Designing a minibinder against bacterial guanylate kinase

The target is a bacterial guanylate kinase, with this sequence: MVGKGLLCVLSSPSGGGKTSVIQEILKRKPEYAVSVSATTRPRRGHEINGKDYFFLSEDAFKKAIQKGEFVEWADVHGYLYGTPHASIDSKLKEGKVVLLDIDVEGGMAIKKLFPDQSLLIFLKPPSVEALVRRLKGRSTETEAQIKKRLKRIPMEMAFMEKYDVVIVNDDFNRTVQEVINTIEAHRNRLEVT

The starting design is a minibinder of 63 residues: GFEDLSKFRQIFVIELEKVLEYFRNEGDEENAKERIEMSRKFVDKHADLFTPEDIKYFRKRYQ

A model of the two together, with the target as the first chain:
């Protein structure tokens, strides 16, 4: 029987580059897995059901809530998002590191349910001002989207204190390697005990 | 006072004030008001993370 798996939650304010960090981690560590979330948001053209999300009808999602099938879920601007137990349970039993791309409140839910089998990593921008400057420099962000992200910062930064590890996300390749090193160091400590 | 808040709550206040200052410097009172209302909801939702003194502080300061 392989050893215990590990849930690794990655959270960051304003979603700044976390997807790219996860994809690069998986490239360097193909034995790691990623949790696939469920959503009621309509699938976009290039998205693949079962890979990007499990795209569910609202009725199916609500039935899944009633059956207790989600570890955590939230209403985000009129669409439901959730982490299915099925997206993590088998991978944990296989002894895998499972990466979760979820927000800080979802991270708290994971730590509460898996206190000895989770590692919460917060990717901190070097400053709020640097984050605002980066978001304003992107042609894809409207002013309303930037303001919506700013309104979440106080909560996200406060919850950072409840996270196991804080990594300053100031260089992509350094950040990726530091996350991997952190995960592997944590796994080594668990195997010794 | 501010010194009486835990580190979690101190960080929340510091970052809240930075965001409020940003909106006010932009003349955007609507988003400043919404950010304050979100703080009231946040404290209510996560009351287990706050002492009664913390709740009193937030409600007094951000009424």
């Amino acid at each position: 029987m392989v050893g215990k798996g590990l849930l690794c939650v990655l959270s960051s304010p304003s979603g700044g580059g976390k997807t790219s960090v996860i994809q690069e981690i998986l490239k360097r560590k193909p034995e790691y897995a990623v949790s696939v979330s469920a959503t009621t948001r309509p699938r976009r053209g290039h998205e693949i059901n079962g890979k990007d999300y499990f795209f569910l009808s609202e009725d199916a999602f609500k039935k899944a809530i009633q059956k207790g099938e989600f570890v955590e879920w939230a209403d985000v601007h009129g669409y439901l998002y959730g982490t299915p137990h099925a997206s993590i349970d088998s991978k944990l039993k296989e002894g895998k590191v499972v990466l979760l791309d979820i927000d800080v409140e979802g991270g708290m839910a994971i730590k509460k349910l898996f206190p000895d089998q989770s590692l919460l990593i917060f990717l901190k921008p070097p400053s709020v001002e640097a984050l605002v400057r980066r978001l304003k420099g992107r042609s894809t962000e409207t002013e309303a989207q930037i303001k919506k992200r700013l309104k979440r910062i106080p909560m996200e930064m406060a919850f950072m204190e409840k996270y196991d590890v804080v990594i300053v996300n100031d260089d992509f390749n350094r950040t990726v390697q530091e996350v991997i090193n952190t995960i592997e160091a944590h796994r080594n400590r668990l195997e010794v005990t | 006072g501010f010194e009486d808040l835990s580190k979690f709550r101190q960080i929340f206040v510091i970052e809240l004030e930075k965001v409020l200052e940003y909106f006010r410097n932009e003349g955007d009172e609507e988003n400043a008001k919404e950010r304050i209302e979100m703080s009231r909801k946040f404290v209510d939702k996560h009351a287990d993370l706050f002492t009664p003194e913390d709740i009193k502080y937030f409600r007094k300061r951000y009424q």

The site is a mostly helical surface of the target. Leu150, Pro154, Met155, Met157, Ala158 and Phe159 form a nonpolar strip, bordered by the charged residues Glu105, Lys147, Lys151, Glu161 and Lys162. The binder lays two helices against it.

All structures here, and all judgments of whether binding rises, falls or holds steady, are computed rather than measured. Each candidate is made from the baseline, meaning the best design so far, and compared with it. The first baseline is the starting design.

What happens when the binder takes Glu15→Arg and Lys45→Tyr together? Predicted binding is much weaker. In the baseline, Glu15 on the first helix rests against the target's Pro154 and Met157, while Lys45 on the second forms a salt bridge with the target's Glu105. The candidate cannot be placed reliably on the target, so its contacts are unknown. Reversing one charge and removing the other could each be costly, and the pair does not separate their effects.

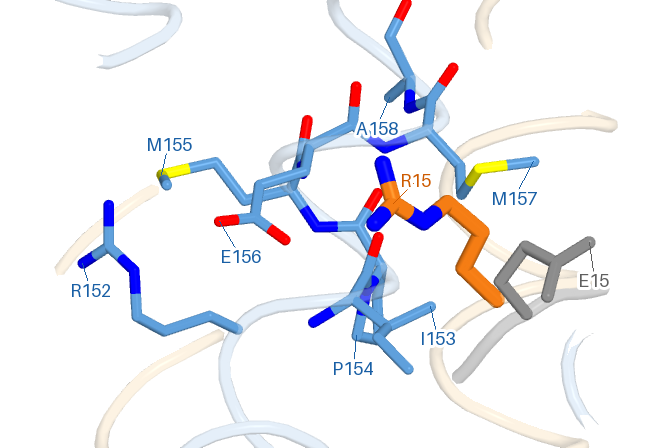
Glu15→Arg, with the candidate laid onto the baseline's pose near target Pro154 and Met157; the old side chain is gray, the new one orange and the target's residues blue. Dashes in these pictures mark polar contacts in a single prediction; the text counts only contacts that most of the models share.

How does Met38→Phe, on the binder's second helix, fare? The predicted effect is strongly negative. Met38 lies against the target's Lys151, and with phenylalanine there is no dependable model of the complex. A flexible methionine can bend along the hydrocarbon part of a lysine, whereas a broad, rigid ring may not fit the same space.

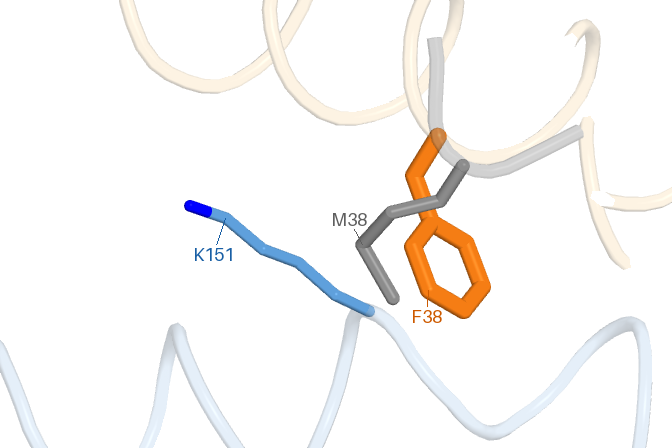
Met38→Phe beside the target's Lys151.

What about Met38→Glu at the same position? It is expected to hurt. Glutamate could in principle pair with the target's Lys151, but no trustworthy bound arrangement emerges, and that lysine already has a partner in the binder's Glu34. Together, the two substitutions suggest that position 38 suits a side chain that is both flexible and nonpolar. Methionine stays.

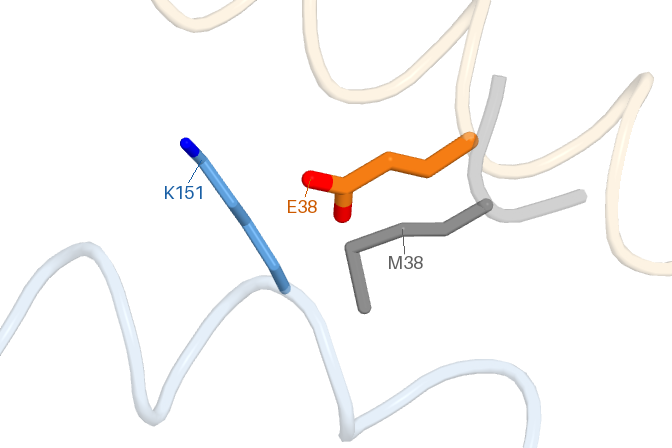
Met38→Glu with the target's Lys151.

What follows from pairing Phe8→Val with Phe23→Glu? Computed binding goes down sharply. These rings sit toward opposite ends of the binder's first helix. Phe8 touches the target's Ala158, Phe159 and Lys162, and Phe23 touches its Lys147, Leu150 and Lys151. The candidate's placement is uncertain. Losing nonpolar surface at both ends is a plausible cause, though neither substitution can be blamed alone.

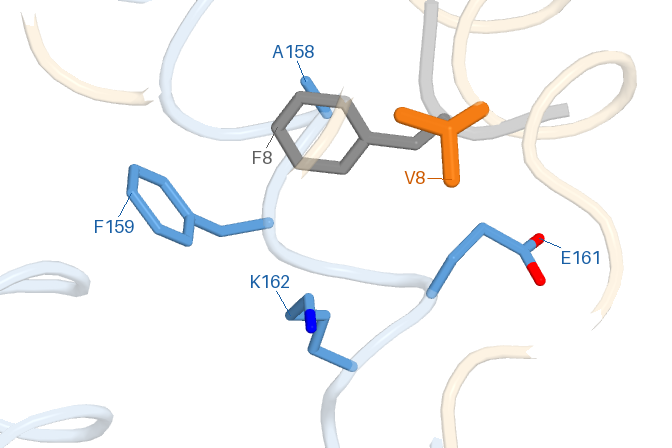
Phe8→Val among the target's Ala158, Phe159, Glu161 and Lys162.

Does Phe42→Leu change the picture? It makes predicted binding far weaker. From the binder's second helix, Phe42 meets the target's Met155 and Phe159, sulfur-bearing and aromatic neighbors that generally suit a ring. The leucine version yields no reliable complex to inspect. Since leucine is also nonpolar, the likely inference is that the ring's reach and flat shape matter here.

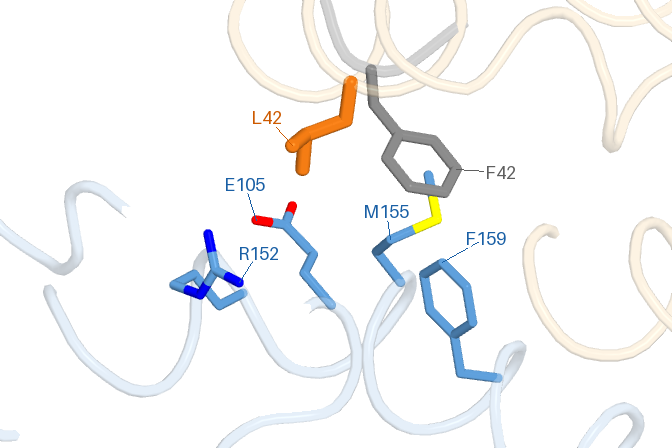
Phe42→Leu with the target's Glu105, Arg152, Met155 and Phe159.

How does the binder respond to Phe8→Leu combined with Phe23→Glu? The pair is expected to hurt greatly. Leucine retains more bulk than valine for the pocket of target Ala158, Phe159 and Lys162, yet the binder again has no well-defined position. Both pairs share glutamate at 23, which casts suspicion on it, but both also remove the ring at 8.

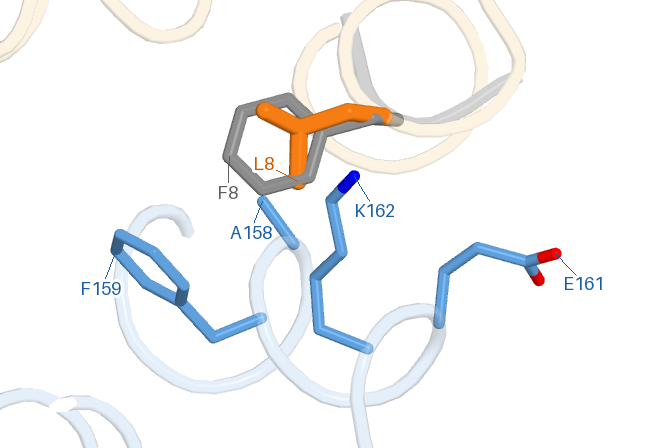
Phe8→Leu near the target's Ala158, Phe159, Glu161 and Lys162.

What does Val19→Ile do, in the binder's first helix? Computed binding is essentially unchanged. Valine contacts the target's Leu150 and Pro154. Isoleucine, one carbon larger, keeps both and also reaches the target's Val128 and Ile153. There appears to be room for the extra carbon, but the added contacts bring no clear predicted gain, and the baseline keeps valine.

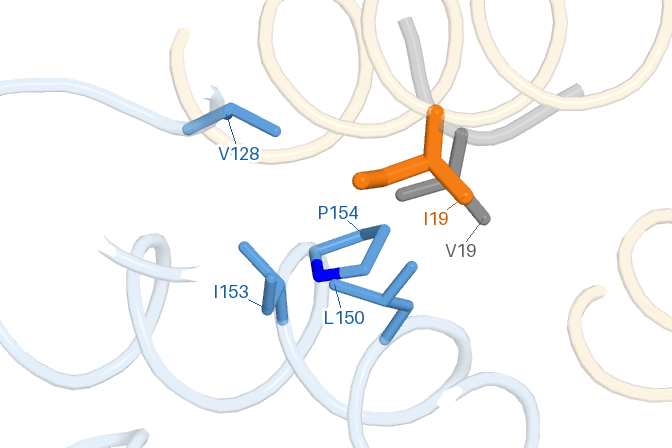
Val19→Ile among the target's Val128, Leu150, Ile153 and Pro154.

What comes of Tyr22→Phe, a turn further along that helix? The predicted effect is about neutral. Tyr22 leans on the target's Val132 and Leu150 and hydrogen-bonds to its Lys136. Phenylalanine preserves the packing but loses the hydrogen bond, and elsewhere the binder's His46 loses touch with target Phe159. The ring seems to matter more than the hydroxyl, perhaps because water can satisfy the lysine equally well. Tyrosine remains in the baseline.

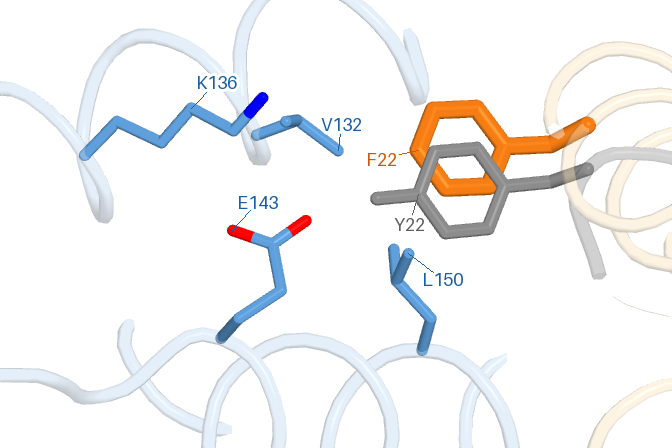
Tyr22→Phe with the target's Val132, Lys136, Glu143 and Leu150.

How does Phe23→Asn perform on its own? Predicted binding is much weaker. A short, polar amide replaces the ring that lay across the target's Lys147, Leu150 and Lys151, and no bound position can be assigned with confidence. This candidate isolates position 23. Although the patch carries positive charges, the leucine and the lysines' hydrocarbon stems probably present a nonpolar surface that phenylalanine covers well.

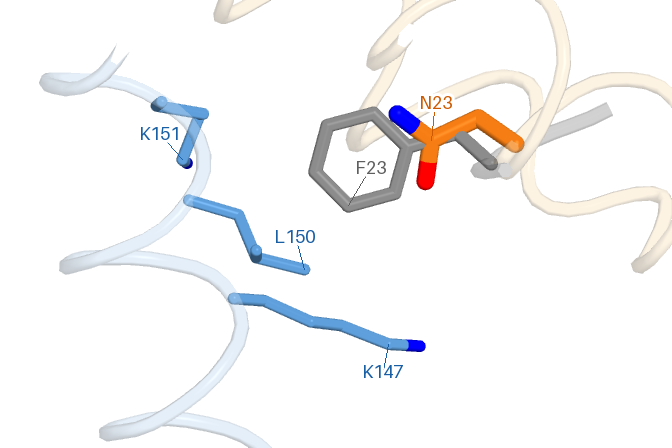
Phe23→Asn, with the candidate laid onto the baseline's pose beside target Lys147, Leu150 and Lys151.

What is the effect of Phe8→Tyr? Computed binding goes down. The substitution adds only a hydroxyl to the ring that touches target Ala158, Phe159 and Lys162, but the resulting complex is too uncertain to show new contacts. In this baseline, the hydroxyl may be hard to accommodate where phenylalanine sits.

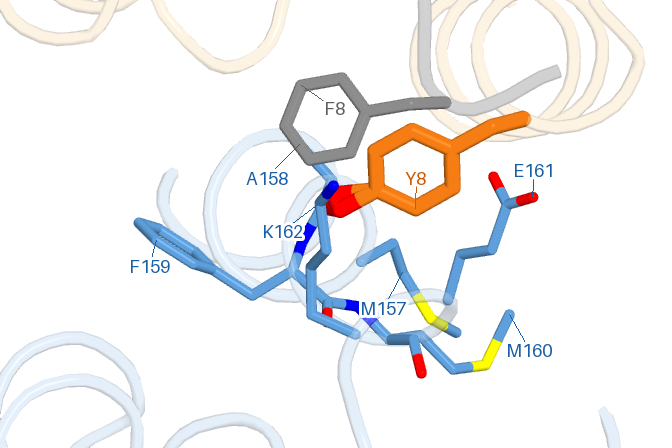
Phe8→Tyr alongside the target's stretch from Met157 to Lys162.

And Phe8→Ile? The predicted effect is negative. Isoleucine still contacts the target's Ala158 and Lys162, but exchanges Phe159 for Glu161. Nearby, the binder's Ile11 moves from target Ala158 to Met160, and its Phe42 picks up Ala158. This rearrangement apparently fails to make up for what the larger, flat ring provided, so the baseline keeps Phe8.

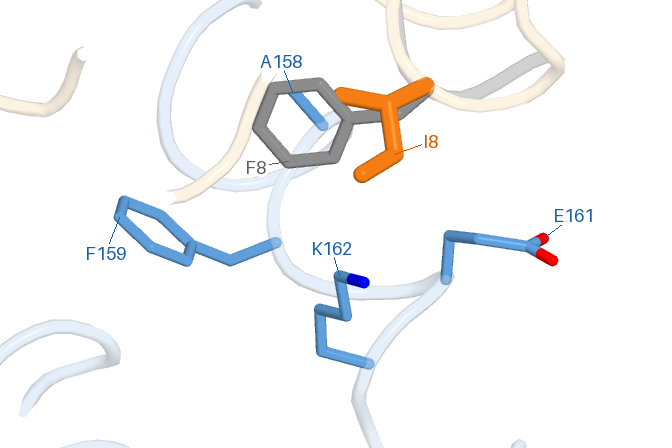
Phe8→Ile with the target's Ala158, Phe159, Glu161 and Lys162.

What if Phe23→Tyr comes with Leu49→Ile? Computed binding drops steeply. In the baseline, Phe23 covers target Lys147, Leu150 and Lys151, and Leu49, in a binder loop, touches target Phe159. The candidate has no convincing placement. Either a hydroxyl on the ring or shifted branching in the loop side chain could disturb a close fit, and their shares cannot be told apart. The starting design is still the baseline.

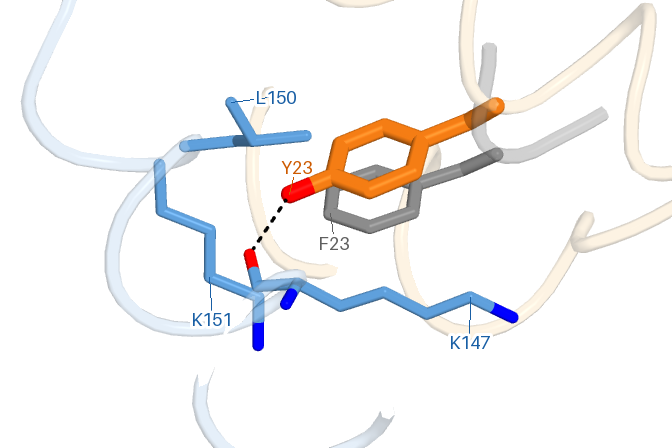
Phe23→Tyr next to the target's Lys147, Leu150 and Lys151.

How does Glu15→Tyr fare? It is expected to help, and this candidate becomes the baseline. Glutamate touched the target's Pro154 and Met157, neither of which offers its charge a partner. Tyrosine keeps those contacts and extends to the target's Val128 and Ile153. An aromatic ring probably matches this nonpolar patch better than a charged group does. That reading also fits the earlier arginine candidate, though it carried a second substitution.

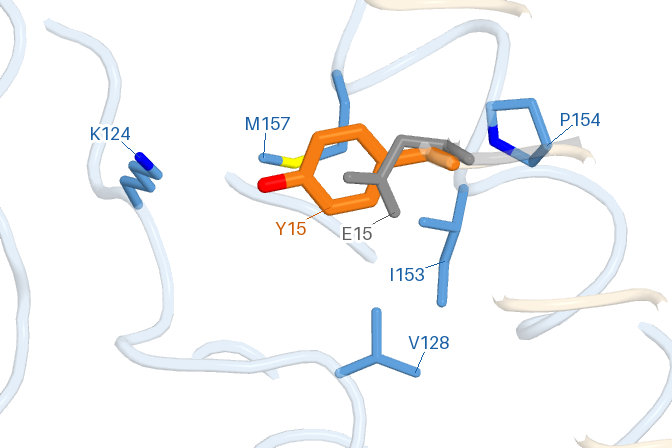
Glu15→Tyr among the target's Val128, Ile153, Pro154 and Met157.

With Tyr15 in place, what does Lys45→His do? Predicted binding is weaker. Lysine forms a salt bridge with the target's Glu105, whereas histidine makes no lasting contact with the target. The binder's Phe23 also loses its contact with target Leu150. Histidine is shorter and mostly uncharged at neutral pH, which likely explains why it cannot stand in. Lys45 is retained.

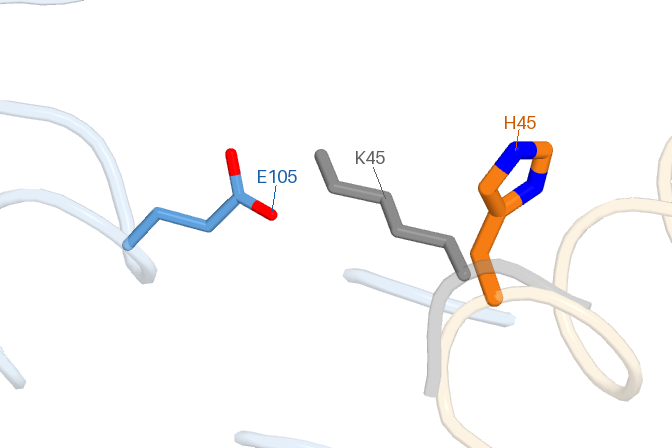
Lys45→His and the target's Glu105.

What happens when Phe8→Tyr and Arg35→Phe are made together on the Tyr15 baseline? Computed binding goes up, and both substitutions are carried forward. Tyr8 lies against the target's Met160 and Glu161, where Phe8 had met Ala158, Phe159 and Lys162. On the second helix, Phe35 keeps arginine's packing against target Lys151 and Pro154 but gives up its hydrogen bond to the Lys151 backbone.

Neighboring contacts shift too. The binder's Arg9 gains a hydrogen bond to the backbone of target Ala158 and a salt bridge with Glu161. Its Ile11 leaves target Met157 and Ala158 for Met160, and its Lys7 no longer rests on target Glu161. Removing a positive charge beside target Lys151 may help, as may the new role of Arg9. Tyr8 alone was predicted to hurt in the starting design, so its effect may depend on its surroundings. Phe35 is never tested alone, and neither substitution can claim the gain.

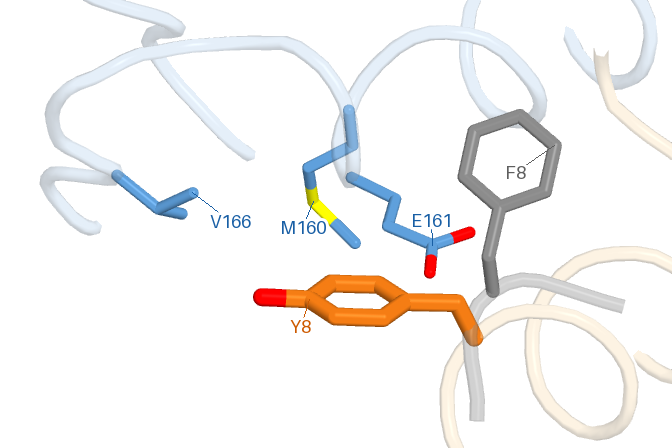
Phe8→Tyr, with the previous binder laid onto the new pose near target Met160, Glu161 and Val166.

The best design overall carries Phe8→Tyr, Glu15→Tyr and Arg35→Phe. Its predicted binding is much stronger than that of the start, and its interface is modelled with confidence. Its sequence is: GFEDLSKYRQIFVIYLEKVLEYFRNEGDEENAKEFIEMSRKFVDKHADLFTPEDIKYFRKRYQ

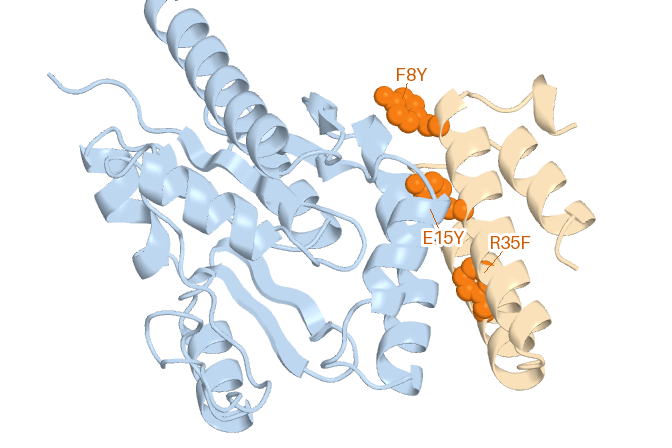
The whole final complex, with the target pale blue, the binder pale orange and the side chains that differ from the start as orange spheres.

Against this target, the predictions favor a binder that covers the nonpolar strip with aromatic rings. On the binder, they support tyrosine at 15 for the patch around target Pro154, phenylalanine at 23 for the stems of target Lys147 and Lys151, and phenylalanine at 42 for target Met155 and Phe159. Binder position 38 does best with flexible methionine, while 19 accepts valine or isoleucine and 22 accepts tyrosine or phenylalanine. Position 8 favors a ring: phenylalanine in the starting context, or tyrosine in the company of Tyr15 and Phe35.

Around that core, the final model pairs the binder's Arg9, Lys18, Asp28 and Glu34 with the target's Glu161, Glu129, Lys147 and Lys151, respectively. Lysine is favored over histidine at binder position 45, although its salt bridge is absent from the final model. The predictions argue against trading the binder's rings at 8, 23 or 42 for smaller side chains, against a ring or an acid at 38, and against assuming that a chemically similar replacement is harmless.